Tuning a nanobody against the bacterial putative septation protein SpoVG

Target sequence (SpoVG): MEVTEVKVFPVQEDRLKAYVTITFDHCFVVRDLKVISGNNGLFVAMPSKKRKDGTYRDMAHPLNNETRQMIESKVLEEYQKEIQKKL

Starting nanobody: EVQLVESGGGLVQPGGSLTLSCAASGSDFSFFYMAWYRQAPGKKRELVAGILNANVTNYMDSVKGRFTISRDNAKNSVYLQMNSLRAEDTAVYYCAAVDLRSKSGSKYWGQGTLVTVSS

Predicted starting complex, target first:
């Protein structure tokens, strides 16, 4: 399974830097990932929904750290290109 | 006030090596995107290499395998190691930064350092 496309939609907000859509193997899409400026740098948040009890549940997520890191790297690589366009 | 100061440019023979440094002051640059651009006479300025963090970098195609961008956040510095230099690498090299904490993404440029690759 590989990430075959990343679309980054930058926003002008404090912590939220971009919305992201990713495509796997040219055939499966996940929307509403986010690039967030956290206290320890940028990270990628999975799409989530607020439950009735006030907690959040990821609607799509990696099952291991290797996959999470691969997704994060691919997203941040593409976000870096958006930063470069502003220069 | 944020300032970027490049150093390490000079005259070098083809096949040689240089290390460019960019010292940043006036803010904590650990949250900044950092990049090297270059401009040769009569050409537009072009991205050479960029670094978001130690694991997220990119390079223009013609420098891949020859140039390495790195950063030292404790020293607020970014570096460009240039190996196997060629005549076409002759340019003024500029350090650039984007503040990723700001809403609008404040941008900063250095004054440039000249690299000449000639026999």
């Amino acid at each position: 399974m590989e990430v075959t496309e990343v679309k980054v939609f930058p926003v002008q907000e404090d912590r939220l830097k971009a919305y992201v859509t990713i495509t796997f193997d040219h055939c499966f899409v996940v929307r509403d990932l986010k690039v967030i400026s956290g206290n320890n740098g940028l990270f990628v948040a999975m799409p989530s929904k607020k439950r009735k009890d006030g907690t959040y549940r990821d609607m799509a997520h990696p099952l291991n750290n290797e996959t999470r890191q691969m997704i994060e790297s691919k997203v941040l690589e593409e976000y870096q290109k958006e930063i470069q366009k502003k220069l | 006030e944020v300032q970027l100061v490049e150093s390490g440019g000079g005259l070098v023979q083809p096949g040689g090596s240089l290390t460019l440094s960019c010292a940043a002051s006036g803010s904590d640059f650990s949250f900044f995107y950092m990049a090297w651009y270059r401009q040769a006479p009569g050409k537009k300025r072009e991205l050479v290499a960029g670094i978001l963090n130690a694991n997220v970098t990119n390079y223009m195609d013609s420098v891949k395998g020859r140039f390495t961008i790195s950063r030292d956040n404790a020293k607020n510095s970014v570096y460009l190691q240039m190996n196997s230099l060629r005549a076409e690498d002759t340019a003024v090299y500029y350090c650039a930064a984007v503040d990723l904490r700001s809403k609008s993404g404040s941008k900063y440029w250095g004054q440039g350092t000249l690299v000449t690759v000639s026999s």

The site centers on the target's C-terminal helix and tail, where hydrophobic Leu76, Ile83 and Leu87 lie alongside polar Gln80 and Gln84. It also takes in target Leu42, Lys17 and the loops around Glu13 and Asn39. All mutations are in the nanobody, and numbering is sequential along each chain. The structures and binding effects here are computed estimates, and only experiments could confirm them.

1. Phe31 to His, Ala96 to Ile and Leu100 to Ile together give a predicted loss against the starting design. In CDR1, His31 only brushes target Asn39, where Phe rested. In CDR3, Ile96 still meets target Leu87, and Ile100 keeps target Lys17 and Leu42 but loses Ile83. Nanobody Tyr33 and Trp109 also leave target Leu87, so poorer hydrophobic packing is a plausible cause.

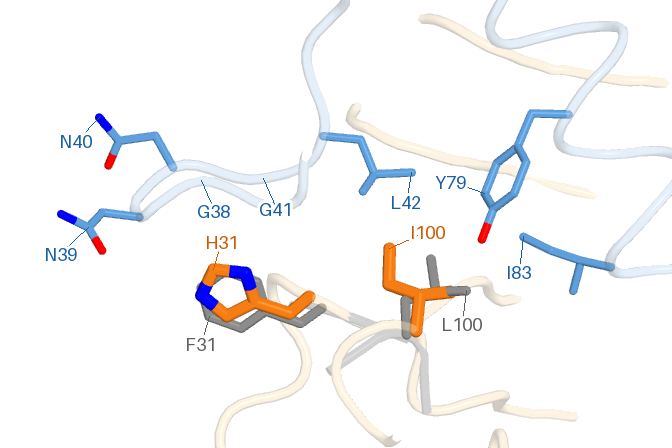
Leu100 to Ile and Phe31 to His near target Asn39, Leu42 and Ile83, with old side chains gray, new ones orange and target residues blue. The close-ups each come from a single predicted structure, whose polar contacts are dashed; the text goes by what most predictions agree on, which may be fewer bonds.

2. With Leu52 to Val, Val56 to Ala and Ala96 to Val, predicted affinity falls sharply. In the starting design, CDR2 residues Leu52 and Val56 both cover target Leu76, and shortening them may expose it. The variant cannot be placed reliably, so its contacts are unknown.

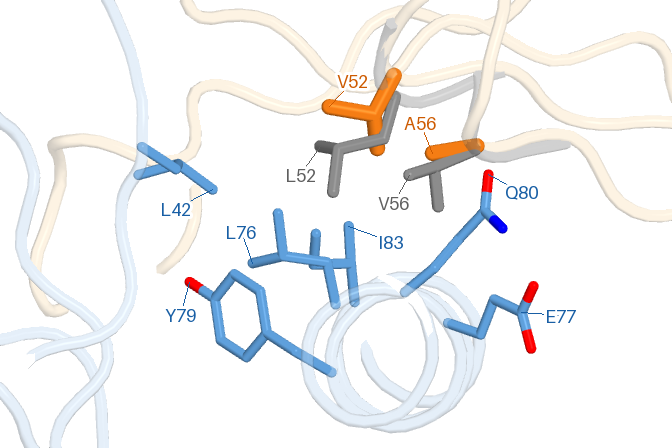
Leu52 to Val and Val56 to Ala, overlaid on the earlier pose near target Leu42, Leu76 and Glu77.

3. Tyr33 to Gln, Ile51 to Thr and Lys103 to Leu are strongly disfavored by the calculation. Tyr33 in CDR1 lies across target Gln80, Ile83, Gln84 and Leu87, while Ile51 bonds through its backbone to target Gln80 and Lys103 meets target Glu13. Removing the broad ring is a likely cost, though no dependable complex emerges to check this.

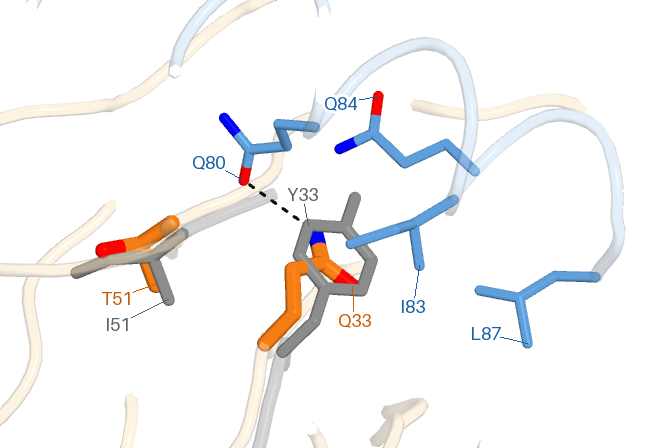
Tyr33 to Gln and Ile51 to Thr beside target Gln80, Ile83, Gln84 and Leu87.

4. The variant with Tyr33 to Leu and Val98 to Trp is expected to be a weaker binder. Leu33 has no hydroxyl for the hydrogen bond to target Gln84. Both new side chains touch target Ile83 but give up Leu87, so the extra bulk in CDR3 does not replace the lost coverage.

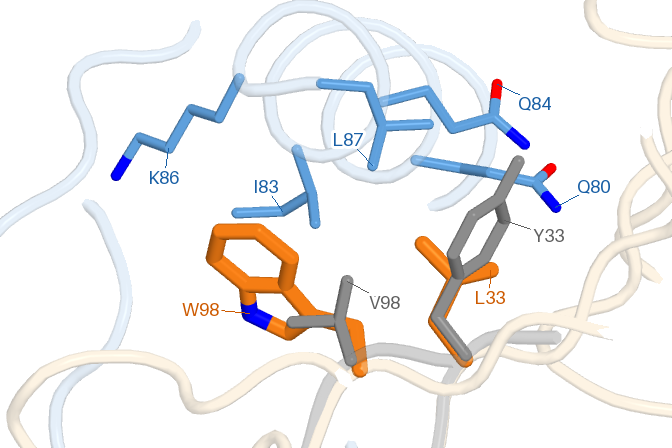
Tyr33 to Leu and Val98 to Trp near target Ile83, Gln84 and Leu87.

5. Asn58 to Leu, Lys103 to Arg and Gly105 to Leu give a predicted gain, and this becomes the working design. Lys103 in CDR3 only leaned on target Glu13, whereas Arg adds a salt bridge to target Asp14 and a hydrogen bond to the Gln12 backbone. Leu58 trades a hydrogen bond with target Gln84 for packing against Gln80, and Leu105 grazes the surface. Arginine's fit to this acidic loop seems the likeliest reason, but it is not isolated.

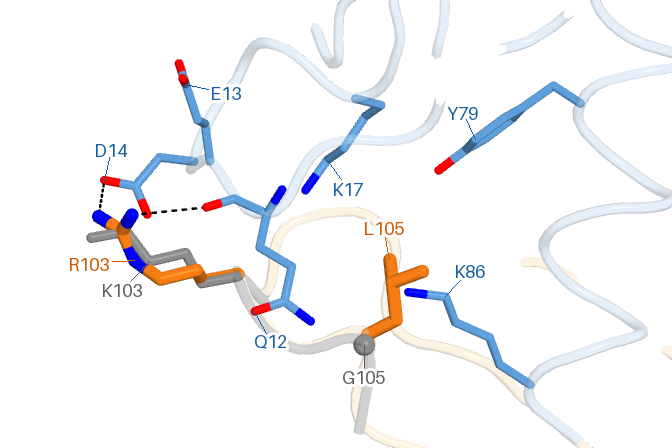
Lys103 to Arg and Gly105 to Leu near target Gln12, Glu13, Asp14 and Lys86.

6. Val98 to Ile with Arg101 to Thr leaves predicted affinity about level, and neither is kept. Ile98 covers target Ile83 and Leu87 as Val did, and position 101 stays peripheral. New contacts from nanobody Phe31 may offset losses such as the Tyr33 hydrogen bond to target Gln84.

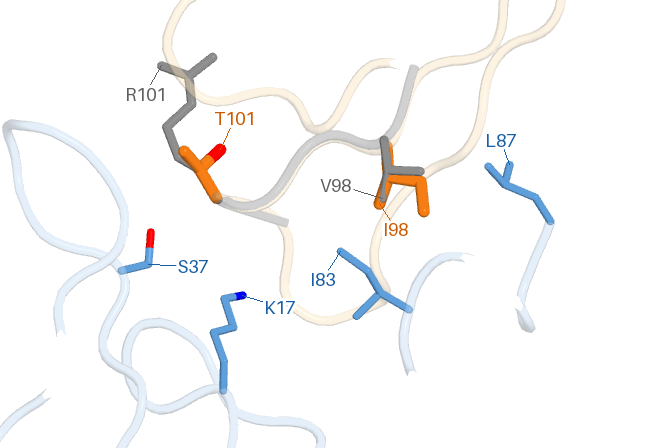
Val98 to Ile and Arg101 to Thr with target Lys17, Ser37, Ile83 and Leu87.

7. Combining Tyr33 to Lys, Gly50 to Tyr and Val56 to Phe brings a large predicted loss. Lys replaces a ring that hydrogen-bonds to target Gln80 and Gln84, and two new aromatics in CDR2 could crowd the helix. Without a trustworthy model, both explanations are guesses.

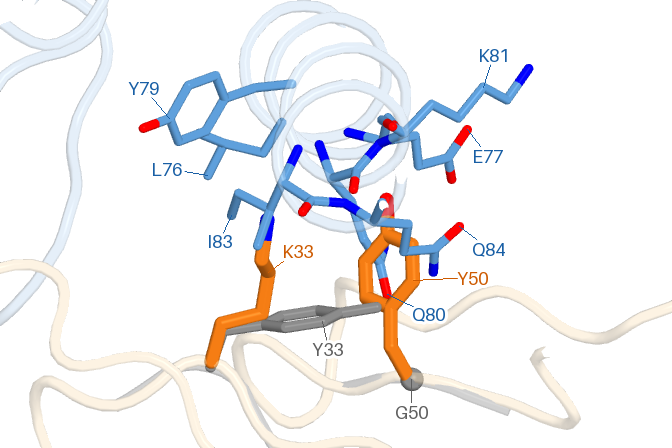
Tyr33 to Lys and Gly50 to Tyr, overlaid on the earlier pose near target Gln80, Ile83 and Gln84.

8. Asn53 to Phe plus Leu58 to Tyr is predicted to diminish binding greatly. In the working design, Asn53 skims target Leu76 and Leu58 sits against target Gln80. The rings may be too large here, but the new arrangement is unresolved.

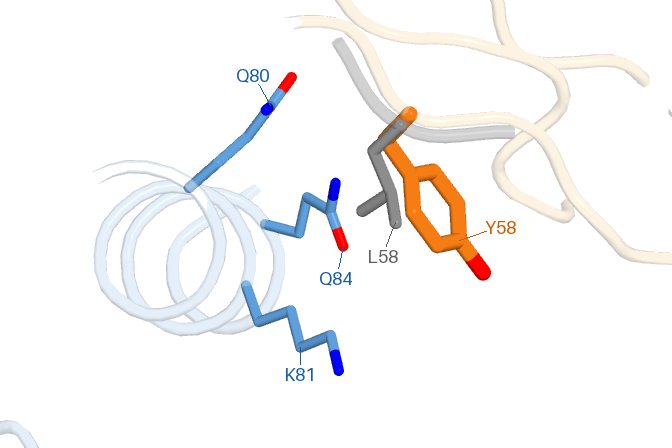
Leu58 to Tyr beside target Gln80, Lys81 and Gln84.

9. With Phe31 to Ile and Leu58 to Ser, predicted affinity rises, and both join the working design. Ser58 restores the hydrogen bond to target Gln84 that Asn once made, and nanobody Tyr33 regains target Leu87. Ile31 makes only glancing contact with the target's Asn39 loop. A small polar residue at 58 probably suits the glutamine amide, although either mutation could contribute.

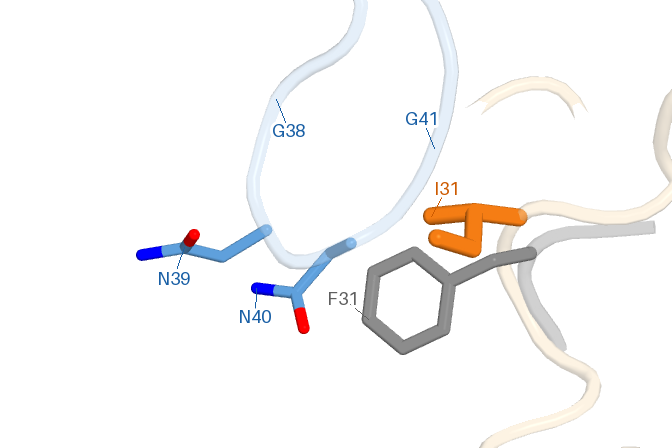
Phe31 to Ile beside target Gly38, Asn39, Asn40 and Gly41.

10. Leu52 to Phe, Ser102 to Lys and Leu105 to Trp are expected to make a much weaker binder. Leu52 nestles among target Leu42, Leu76 and Gln80, Ser102 bonds through its backbone to target Lys17, and Leu105 now rests on target Lys86. Enlarging all three may overfill the interface, and no reliable binding mode is found.

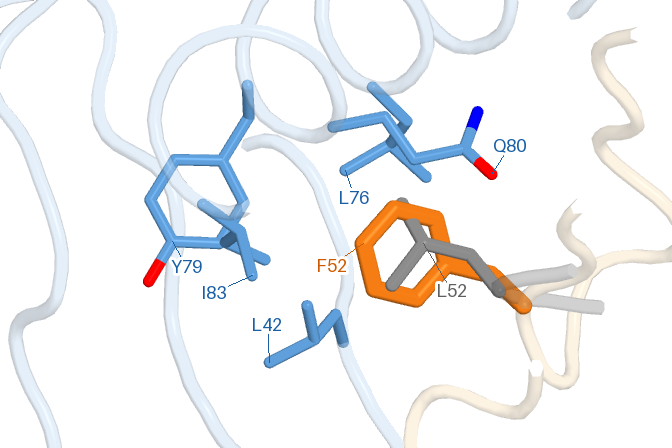
Leu52 to Phe among target Leu42, Leu76 and Gln80.

11. Leu52 to Asn with Ala96 to Val produces a steep predicted loss. The variant's placement is uncertain, but Asn would put a polar amide against target Leu42 and Leu76, a poor chemical match. Ala96 only lightly contacts target Leu87, yet Val96 also appears in variant 2 and may share the blame.

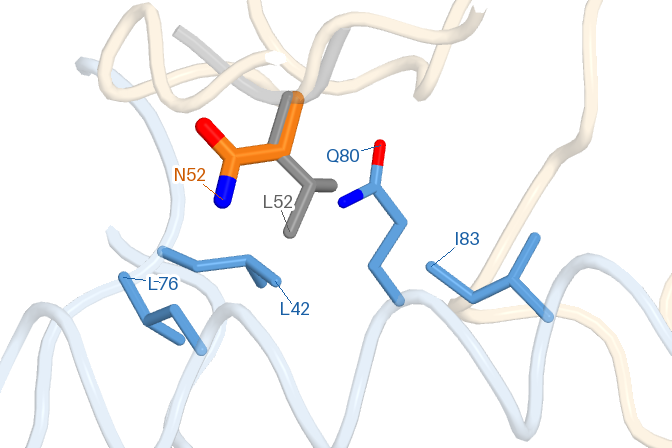
Leu52 to Asn, overlaid on the earlier pose near target Leu42 and Leu76.

12. Thr57 to Tyr and Lys107 to Tyr are heavily disfavored by the calculation. Thr57 hardly reaches target Gln80, while Lys107 in CDR3 lies along target Lys86 and Leu87. A rigid ring may follow that surface less well than a flexible chain, but there is no credible structure to settle it.

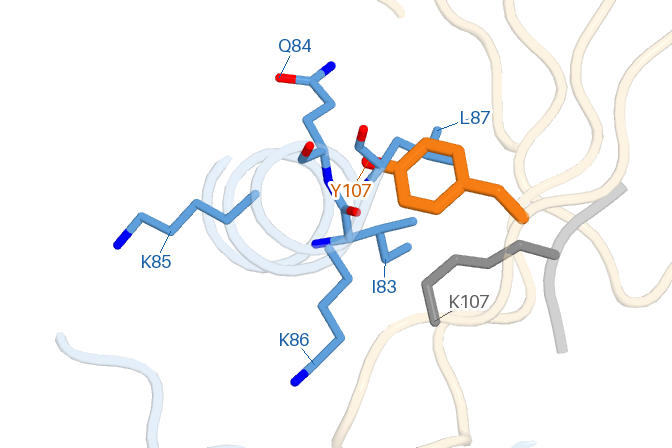
Lys107 to Tyr, overlaid on the earlier pose near target Lys86 and Leu87.

13. After Tyr33 to Trp and Arg103 to Thr, predicted affinity falls. Trp33 covers the same residues as Tyr, with its hydrogen bond moving from target Gln84 to Gln80. Thr103 still touches target Gln12 and Glu13 but cannot form the salt bridge to Asp14. Either polar change could account for the result.

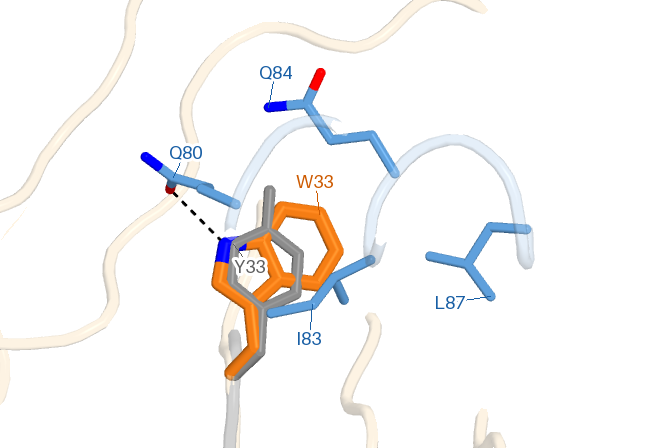
Tyr33 to Trp against target Gln80, Ile83, Gln84 and Leu87.

14. Ser58 to Lys and Arg103 to Tyr are predicted to diminish binding severely. They replace the nanobody's hydrogen-bond partner for target Gln84 with a long cation and remove the charge facing target Asp14. Both changes plausibly hurt, though the new contacts cannot be assigned.

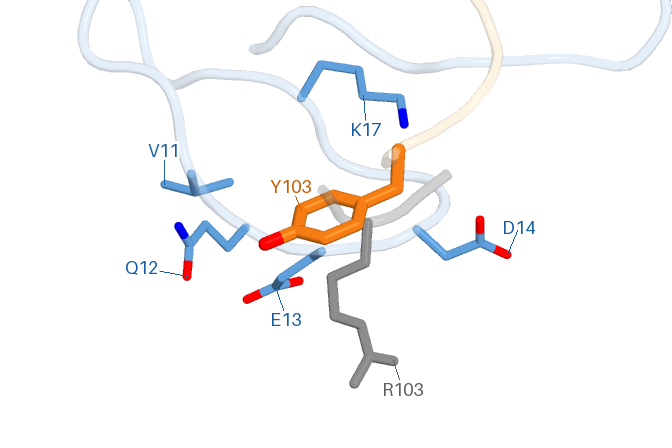
Arg103 to Tyr near target Gln12, Glu13 and Asp14.

15. Tyr33 to Gln paired with Lys107 to Gln gives a large predicted loss. Gln33 hydrogen-bonds to target Gln80 but loses Gln84 and Leu87, and nanobody Val98 and Leu100 come away from target Ile83. Gln107 keeps target Leu87 and bonds to the Lys86 backbone, making the missing ring the likelier culprit.

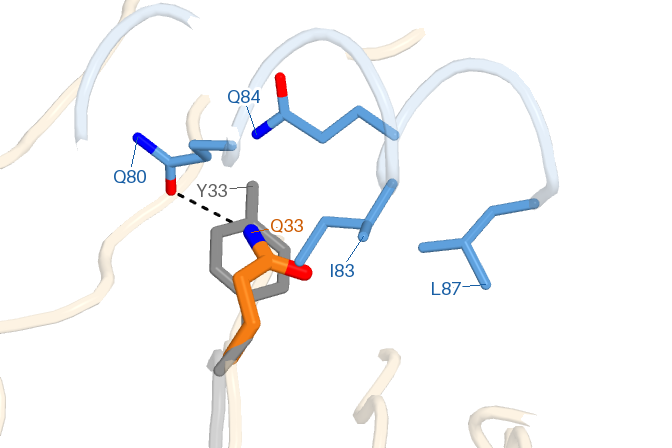
Tyr33 to Gln beside target Gln80, Ile83, Gln84 and Leu87.

16. Asp28 to Asn and Arg101 to Gly are favored by the calculation and enter the working design. Asp28 in CDR1 merely brushed target Asn39, but Asn hydrogen-bonds to its backbone, as nanobody Ser30 now does too. An amide can donate a hydrogen bond where a carboxylate cannot, which may explain this. Gly101 remains as peripheral as Arg, so contacts do not reveal its contribution.

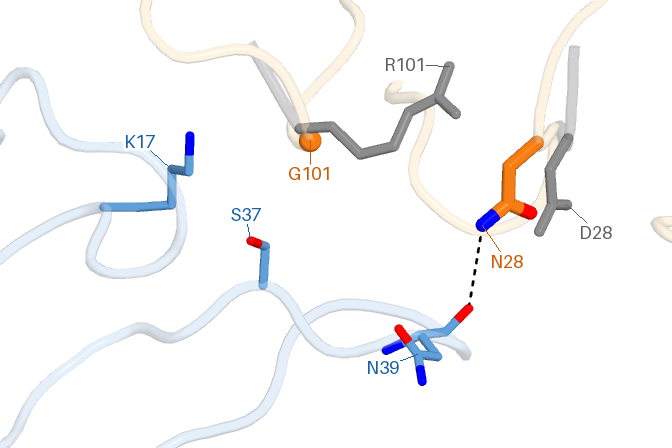
Arg101 to Gly and Asp28 to Asn with target Lys17, Ser37 and Asn39.

17. The variant carrying Ser58 to Trp and Val98 to Trp is expected to be a far weaker binder. Ser58 bonds to target Gln84, and Val98 fits against target Ile83 and Leu87. Two indoles probably demand too much room, although the modelled complex is too uncertain to show it.

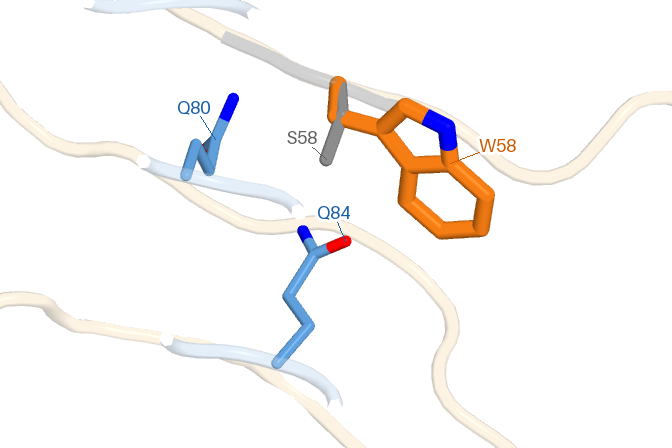
Ser58 to Trp, overlaid on the earlier pose near target Gln80 and Gln84.

The best design is variant 16, a large predicted gain over the start. It carries Asp28 to Asn, Phe31 to Ile, Asn58 to Ser, Arg101 to Gly, Lys103 to Arg and Gly105 to Leu.

Final nanobody: EVQLVESGGGLVQPGGSLTLSCAASGSNFSIFYMAWYRQAPGKKRELVAGILNANVTSYMDSVKGRFTISRDNAKNSVYLQMNSLRAEDTAVYYCAAVDLGSRSLSKYWGQGTLVTVSS

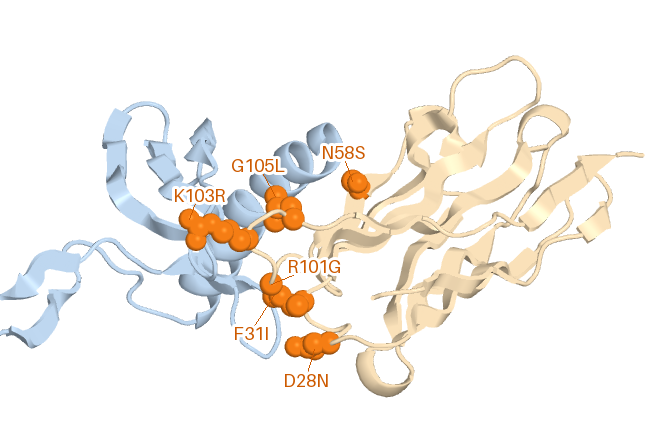
The final complex, with the target pale blue, the nanobody pale orange and side chains that differ from the start as orange spheres.

For this target, the predictions favor a close-fitting hydrophobic center. Nanobody Tyr33 spans the helix and bonds to target Gln84, Leu52 covers target Leu42 and Leu76, and Leu100 plus Val or Ile at 98 cover the patch around target Ile83 and Leu87. Around that center they favor matched polar groups: Ser58 for target Gln84, Arg103 for target Asp14 and Asn28 for the target Asn39 backbone, with the CDR3 backbone holding target Lys17.

The calculations argue against nonaromatic residues at nanobody position 33, replacing Leu52, enlarging Ala96, Trp at 98, aromatics or Lys at 58, and removing the charge at 103. Every variant combines mutations, so each of these single-position preferences remains an inference.